An arginine on a helix, flanked by threonines and facing a binder loop, was the most distinctive residue of this site, which also took in neighbouring strands and loops. The target was a DUF3718 domain-containing protein from Chromatiaceae, and the binder was a 121-residue nanobody. All structures were modelled, so every effect on binding is a prediction rather than a measurement.

Target sequence: MRVAWMGLALAATPALAQLALQAFEIVLARAGVSCDAIDRTQPIGTASSGDTLVAVACKNGERQVVRIHKNNSVSYMTTCSELKTRTGIACFENQ

Starting nanobody: QVQLVESGGGLVQAGGSLRLSCAASGFTVRNYANRWYRQAPGKEREWVAAIASGSDYTYYADSVKGRFTISRDNAKNTVYLQMNSLKPEDTAVYYCNVYMRIGPGKYRNYWGQGTQVTVSA

Folding the sequences together gives this model.
Amino acid sequence: MRVAWMGLALAATPALAQLALQAFEIVLARAGVSCDAIDRTQPIGTASSGDTLVAVACKNGERQVVRIHKNNSVSYMTTCSELKTRTGIACFENQ
Amino acid sequence: QVQLVESGGGLVQAGGSLRLSCAASGFTVRNYANRWYRQAPGKEREWVAAIASGSDYTYYADSVKGRFTISRDNAKNTVYLQMNSLKPEDTAVYYCNVYMRIGPGKYRNYWGQGTQVTVSA
Repeated sequence: MRVAWMGLALAATPALAQLALQAFEIVLARAGVSCDAIDRTQPIGTASSGDTLVAVACKNGERQVVRIHKNNSVSYMTTCSELKTRTGIACFENQ
Repeated sequence: QVQLVESGGGLVQAGGSLRLSCAASGFTVRNYANRWYRQAPGKEREWVAAIASGSDYTYYADSVKGRFTISRDNAKNTVYLQMNSLKPEDTAVYYCNVYMRIGPGKYRNYWGQGTQVTVSA
């Protein structure tokens, strides 16, 4: 599978996927960003630090980016629109 | 007029290294997101790496992380792709790209003509 991140979404069992979603929800809430509920997620690349970037679509229409660090901790990064402006990396569409 | 000219491609054995260059004119590379894409025969073009506008933060597709490094030299107005530990599946035409904000919510892609990289087993 050329999309090895897809192992986060594709290889994850239902229990592992639920734990990842809970971590994302907690991180978004701690960051104070607008996200009522997560609709879907998609990995979108890796930063030079080794962190995996994951796009998060919220049911209220907000689109956010979180980082999964090498130690499996999760932190909020930025909005999808800001990421695209700075890097050209798109959330939820082909690059 | 924006122009990107790639160079540095060639034939290399697996495990080898190449450095691609993208000489830019008509804009300042520091001010925009600069990217590398590649296209293998019979496949769709795929994103490889990006370097952020106004900073040195870099990002990579999973297939190349740890092996490829994007960088830029602002004095030479040039973007580079250092490719290490090359594999046959890295064989492709490599394209330099700039992602340019041309207005509120309006963006434009500019592409070079590409440079061929061939990795033999």

Numbering ran sequentially along each chain, without an antibody scheme. At the start, binder CDR2 reached from target Arg86 across to Thr46 and Ser48, while CDR1 and CDR3 met the target between Lys84 and Gly88. Each mutant was built on the reference, the best design up to that point, and compared with it. All changes were in the binder.

The first mutant was p.Asn34His/p.Ala52Glu/p.Gly54Leu/p.Tyr57Glu. Of the old residues only Ala52, in CDR2, reached the target, grazing Arg86 and Thr87. Predicted binding was about the same, and the starting design remained the reference. Glu52 and Glu57 formed salt bridges with target Arg86 and Arg67 respectively, while His34 and Leu54 made no steady contact. Pairing charges did not guarantee a net gain, perhaps because burying them costs hydration.

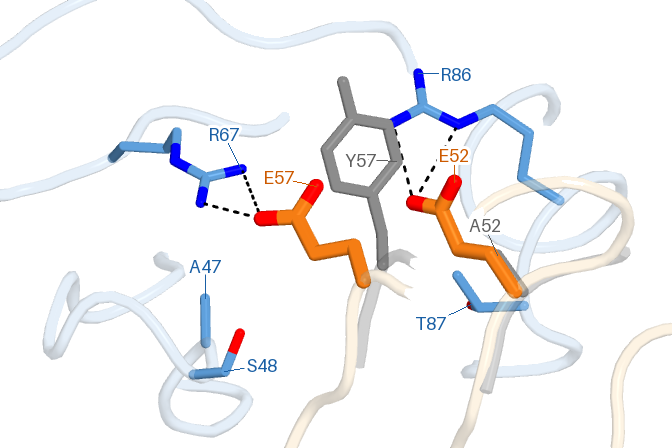
The p.Ala52Glu/p.Tyr57Glu changes near target Arg67, Arg86 and Thr87, with old side chains gray, new ones orange and target residues blue. Only one of the repeated predictions is pictured each time, with dashes for its possible hydrogen bonds; the description keeps to bonds found in a majority of the models.

Next came p.Ala52Asp/p.Gly54Ser/p.Tyr57Glu/p.Tyr99Arg, which revisited those CDR2 positions and replaced a CDR3 tyrosine resting on target Lys84 and Gly88. The predicted consequence was a gain, and this became the reference. Asp52 lay against target Arg86 and Thr87 and paired with the arginine, which Ser54 brushed. Glu57 bridged to target Arg67 and touched Ala47, and Arg99 hydrogen-bonded to the target's Lys84 backbone. The shorter acid may have fitted better at 52, although no change was isolated.

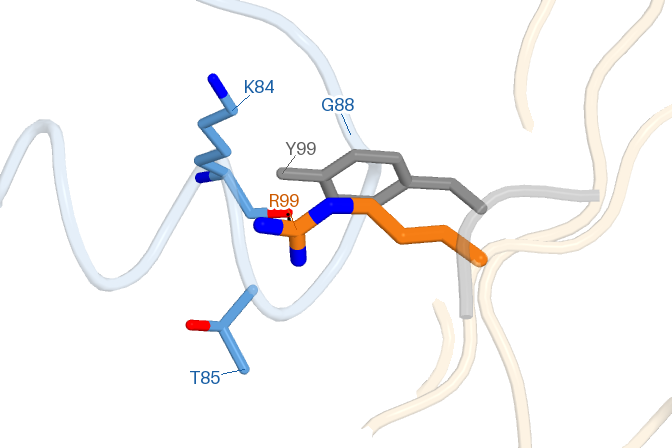
The p.Tyr99Arg change beside target Lys84, Thr85 and Gly88.

In p.Ala33Glu/p.Arg35Ser/p.Ile51Val, the old CDR1 residues had touched target Thr87 (Ala33) and hydrogen-bonded to the Gly88 backbone (Arg35), while Ile51 had skimmed Arg86. Computed affinity worsened. Glu33 leaned on target Arg86, Ser35 hardly reached Thr87, and Val51 lost contact. Binder Tyr37 took over the bond to Gly88, but Asp52 lost its packing and Ser53 its backbone bond to target Arg86. The larger residue at 33 may have crowded CDR2 off the helix.

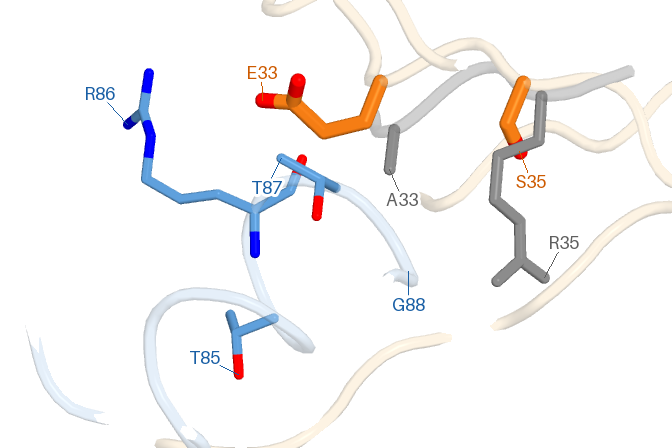
The p.Ala33Glu/p.Arg35Ser changes with target Arg86, Thr87 and Gly88.

The p.Ala50Ser/p.Ile51Leu/p.Asp52Thr mutant altered a run of CDR2 in which Ala50 had rested on target Ile89, and Ile51 and Asp52 had met Arg86. It showed greatly reduced predicted binding, and no reliable complex emerged. Removing the acid and putting a hydroxyl against a hydrophobic side chain were both plausible causes.

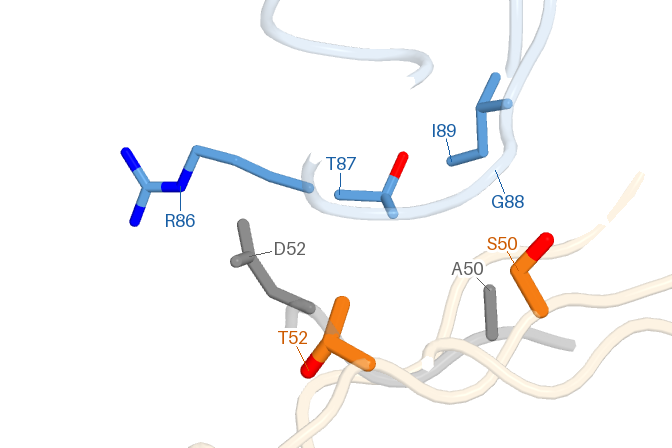
The p.Asp52Thr/p.Ala50Ser changes near target Arg86, Thr87 and Ile89.

With p.Tyr32Lys/p.Ser55Asp/p.Asn109Asp, each CDR had a residue replaced that made no steady target contact. The result was an improvement in modelled binding, and all three changes were carried forward. The new residues made no steady contact either, so the interface offered no direct explanation. Added negative charge may have suited this basic site.

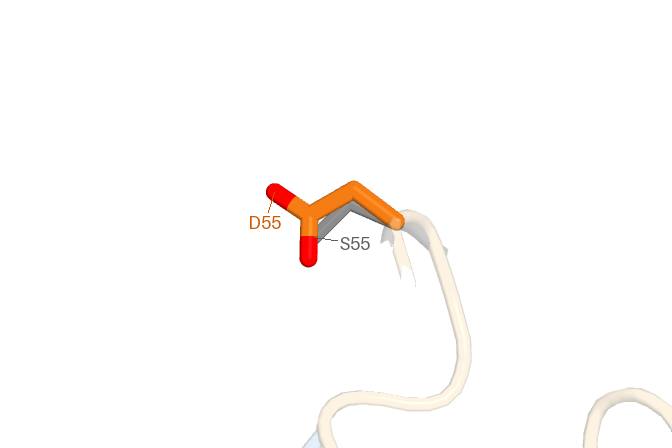
The p.Ser55Asp change, with no target residue near enough to draw.

The p.Asp52Asn/p.Ser54Phe/p.Arg99Gln mutant replaced the acid paired with target Arg86, the serine beside it and the arginine bonded to the target's Lys84 backbone. Predicted complex formation suffered a large loss. Asn52 kept the packing without the salt bridge, Phe54 lay on Arg86, and Gln99 preserved the backbone bond. Binder Arg35 also came close to the like-charged target Lys84, and binder Thr58 lost a hydrogen bond to target Ser48. Since asparagine nearly matches aspartate in shape, the missing charge was a leading suspect.

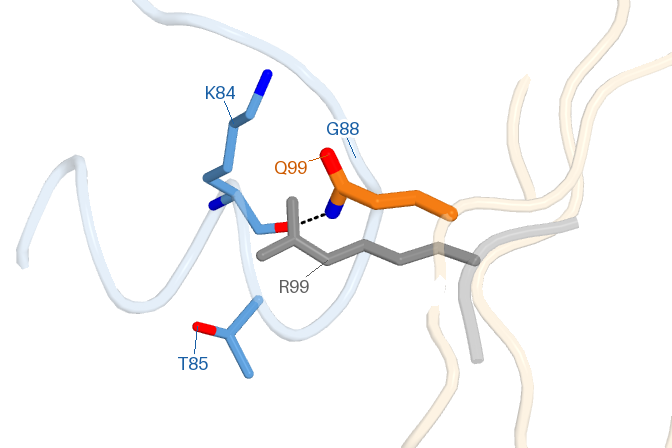
The p.Arg99Gln change beside target Lys84, Thr85 and Gly88.

In p.Ala33Val/p.Asp52Asn, the same amide substitution accompanied a change to the alanine on target Thr87. Expected affinity fell sharply, and the binder could not be placed with confidence. This again implicated the charge at 52, though a branched valine might also have crowded Thr87.

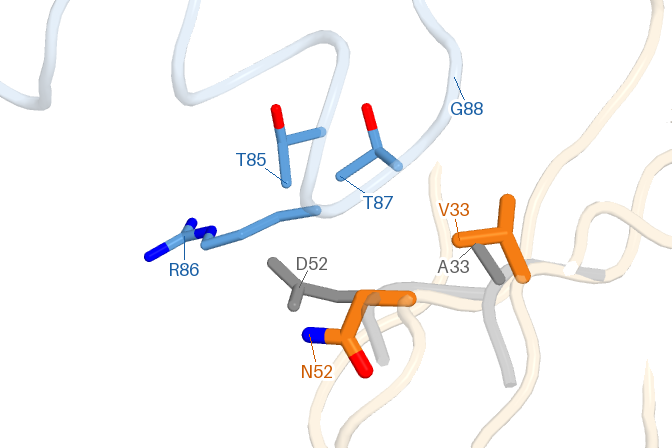
The p.Ala33Val/p.Asp52Asn changes near target Arg86 and Thr87.

The p.Asp52Glu/p.Ser53Tyr/p.Glu57Leu/p.Thr58Pro mutant involved both salt-bridging acids, along with the residues making backbone bonds to target Arg86 (Ser53) and Ser48 (Thr58). It showed much weaker predicted binding and no dependable pose. Leucine could not pair with target Arg67, and proline, lacking an amide hydrogen, may have disrupted the backbone pairing.

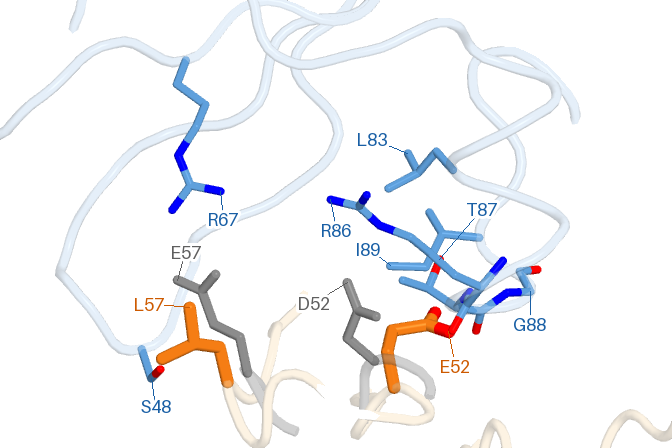
The p.Asp52Glu/p.Glu57Leu changes, laid onto the reference pose, with target Ser48, Arg67, Arg86 and Thr87.

The p.Asp52Asn/p.Ser54Pro/p.Tyr59Leu/p.Arg99Gln mutant returned to the residues facing target Arg86 and Lys84. It also replaced Tyr59, whose ring had spread over target Ala47, Leu53, Met77, Thr87 and Ile89. The result was a severe loss of modelled binding, with no trustworthy structure. Leucine probably covered that largely hydrophobic patch less well, but the other mutants carrying Asn52 had fared as badly with the ring intact.

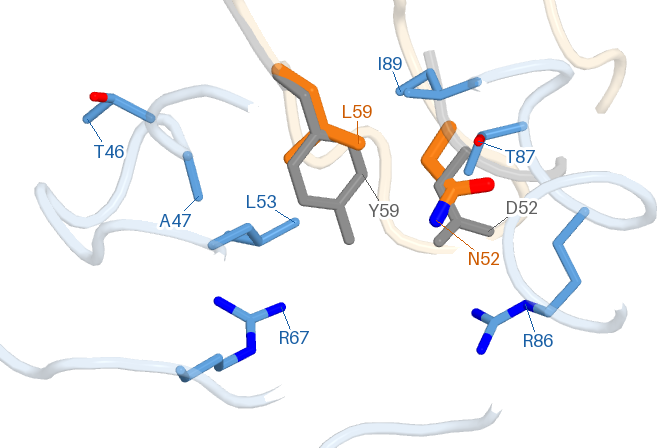
The p.Tyr59Leu/p.Asp52Asn changes among target Ala47, Leu53, Arg86, Thr87 and Ile89.

In p.Asp52Glu/p.Tyr59Phe, the acid on target Arg86 grew by a methylene and the ring on the hydrophobic patch shed its hydroxyl. The predicted consequence was a loss. Both new residues kept their predecessors' partners, including the salt bridge, so the contacts did not account for it. Either acid length or the hydroxyl may have mattered.

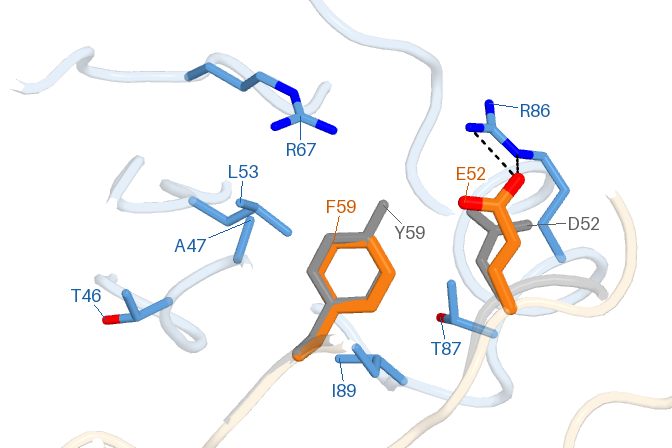
The p.Tyr59Phe/p.Asp52Glu changes among target Ala47, Leu53, Arg86, Thr87 and Ile89.

The p.Ala50Lys/p.Glu57Leu/p.Thr58Ala mutant changed the binder's partners for target Ile89, Arg67 and Ser48, in that order. Computed affinity worsened greatly, and the binding mode was unresolved. A long, charged lysine probably fitted poorly against Ile89, while the other changes removed a carboxylate and a hydroxyl from the interface.

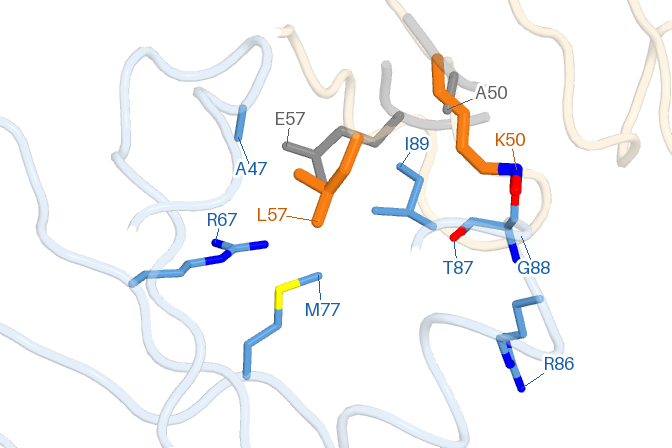
The p.Ala50Lys/p.Glu57Leu changes near target Ala47, Arg67, Met77 and Ile89.

In p.Asn34His/p.Met100Ile, neither the old CDR1 residue nor the old CDR3 residue had been in steady contact with the target. The mutant showed improved predicted binding and became the reference. His34 just reached target Thr87 and Ile100 made no steady contact, but binder Asp55 now formed a salt bridge with target Arg86. The effect was probably indirect, through loop positioning, and could not be assigned to either change.

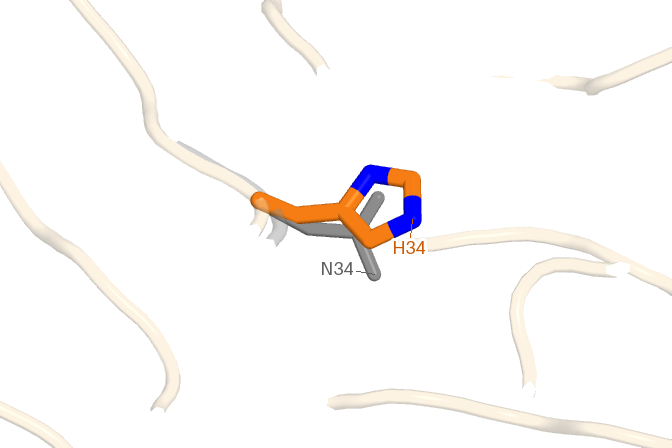
The p.Asn34His change, with no target residue near enough to draw.

The p.Asp52Tyr/p.Glu57Val/p.Tyr59Ser mutant replaced the acids facing target Arg86 and Arg67 and the ring on the hydrophobic patch. The result was a large drop in expected binding, with no credible placement of the binder. Neither tyrosine nor valine could supply a negative charge, and serine was presumably too small and polar to cover the patch.

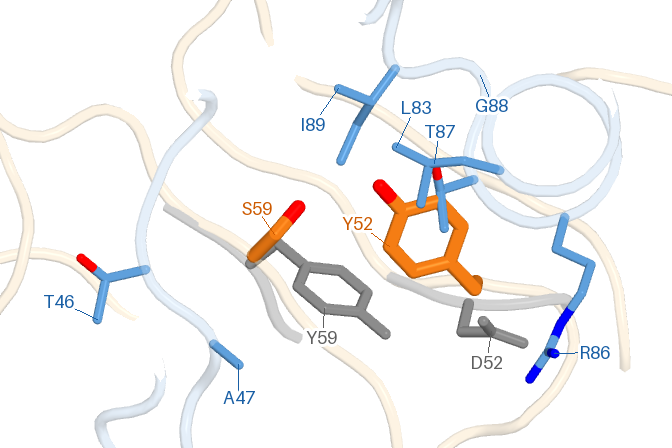
The p.Tyr59Ser/p.Asp52Tyr changes, laid onto the reference pose, with target Ala47, Arg86, Thr87 and Ile89.

Then came p.Ser54Ile/p.Asp55Ser/p.Arg101Glu/p.Lys106Tyr. In the reference, Ser54 had hydrogen-bonded to target Arg86 and Asp55 had paired with it, while the two CDR3 residues had no steady partner. Predicted complex formation differed little, and the reference was kept. Ile54 rested on Arg86, Ser55 only grazed it, and the new CDR3 residues remained out of contact. Binder Arg99 gained packing on target Lys84. The polar bonds from 54 and 55 therefore seemed replaceable while Asp52 remained.

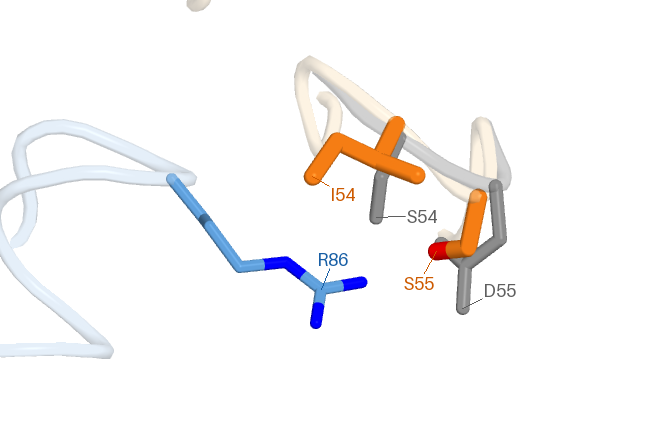
The p.Ser54Ile/p.Asp55Ser changes beside target Arg86.

The p.Lys32Tyr/p.Asp52Pro/p.Ser54Gly/p.Glu57Phe mutant restored the original residues at 32, which had no steady contact, and 54, which had bonded to target Arg86. It also replaced the acids at 52 and 57. Modelled affinity worsened markedly, and no convincing complex was obtained. Losing both salt bridges was a likely cause, and proline may also have distorted CDR2.

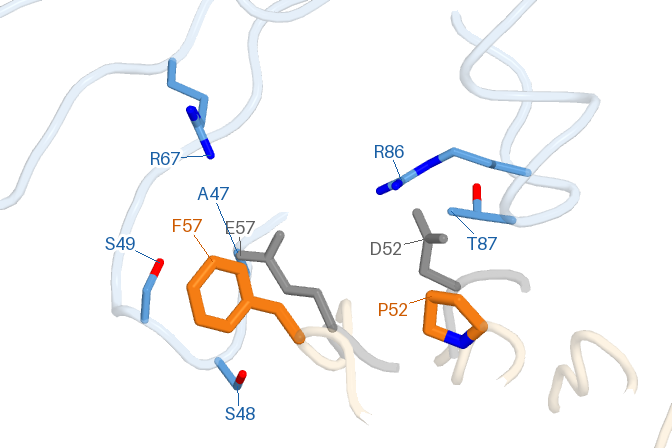
The p.Glu57Phe/p.Asp52Pro changes near target Ser48, Arg67, Arg86 and Thr87.

In p.Arg35Thr/p.Arg99Asp, the old arginines had hydrogen-bonded to the target backbone at Gly88 and Lys84 respectively. The mutant showed essentially unchanged predicted binding and was not carried forward. Thr35 bonded to the target's Thr87 backbone, while Asp99 only skimmed Lys84 and Thr85. Binder Tyr37 picked up target Gly88 and binder Trp47 met target Ile44, although the Asp55 salt bridge disappeared. This edge of the interface apparently could trade one set of contacts for another.

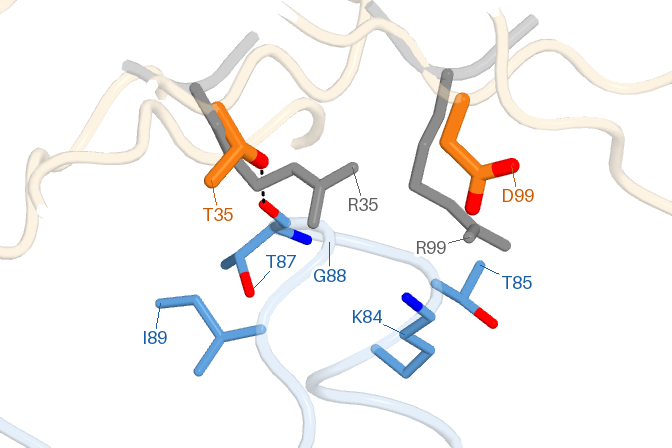
The p.Arg35Thr/p.Arg99Asp changes with target Lys84, Thr85, Thr87 and Gly88.

The p.Glu57Asp/p.Ile100Thr mutant shortened the acid paired with target Arg67 and replaced a CDR3 residue with no steady contact. The result was a large loss of predicted binding, leaving the pose uncertain. Aspartate may have been too short to reach Arg67, but threonine could also have unsettled CDR3.

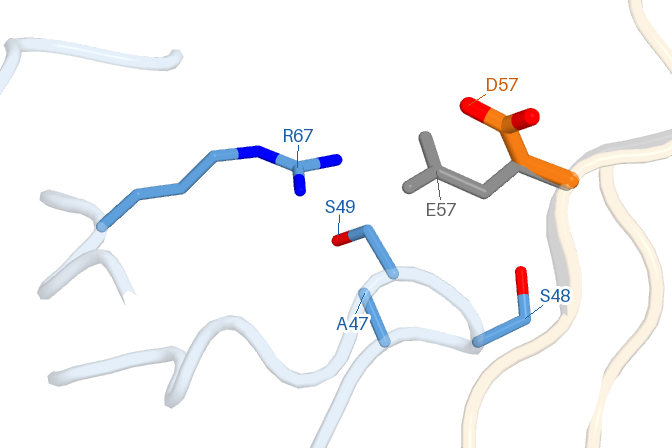
The p.Glu57Asp change near target Ala47, Ser48, Ser49 and Arg67.

The best design overall was the twelfth mutant, which differed from the start by p.Tyr32Lys/p.Asn34His/p.Ala52Asp/p.Gly54Ser/p.Ser55Asp/p.Tyr57Glu/p.Tyr99Arg/p.Met100Ile/p.Asn109Asp. It was predicted to bind far better than the starting nanobody, although its modelled interface was only moderately certain.

Final nanobody: QVQLVESGGGLVQAGGSLRLSCAASGFTVRNKAHRWYRQAPGKEREWVAAIDSSDDETYYADSVKGRFTISRDNAKNTVYLQMNSLKPEDTAVYYCNVRIRIGPGKYRDYWGQGTQVTVSA

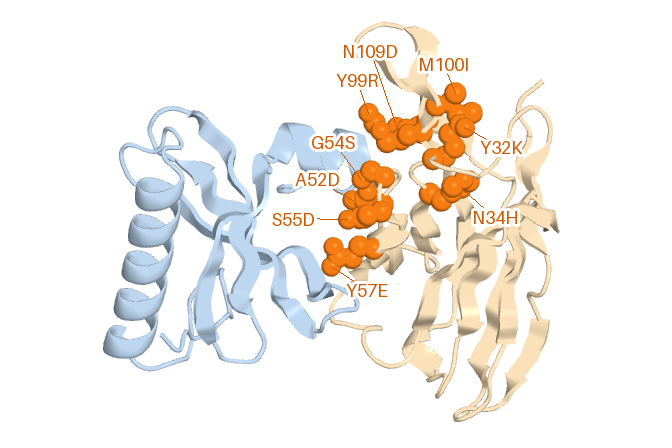
The whole final complex, with the target pale blue, the binder pale orange and side chains that differ from the start shown as orange spheres.

The predictions favored a binder whose CDR2 carried most of the interface, with aspartate at 52 for target Arg86, glutamate at 57 for target Arg67, and tyrosine at 59 over target Ala47, Leu53, Met77, Thr87 and Ile89. They also favored keeping alanines at binder 33 and 50, against target Thr87 and Ile89, and preserving the backbone bonds from binder Ser53, Thr58 and Tyr60 to target Arg86, Ser48 and Thr46. Binder positions 35, 54, 55 and 99 appeared more forgiving. Because changes always came in groups, each preference remained an inference, but the things to avoid were consistent: neutralizing or resizing the acids at 52 and 57, removing the ring at 59, enlarging either alanine, and putting proline into CDR2.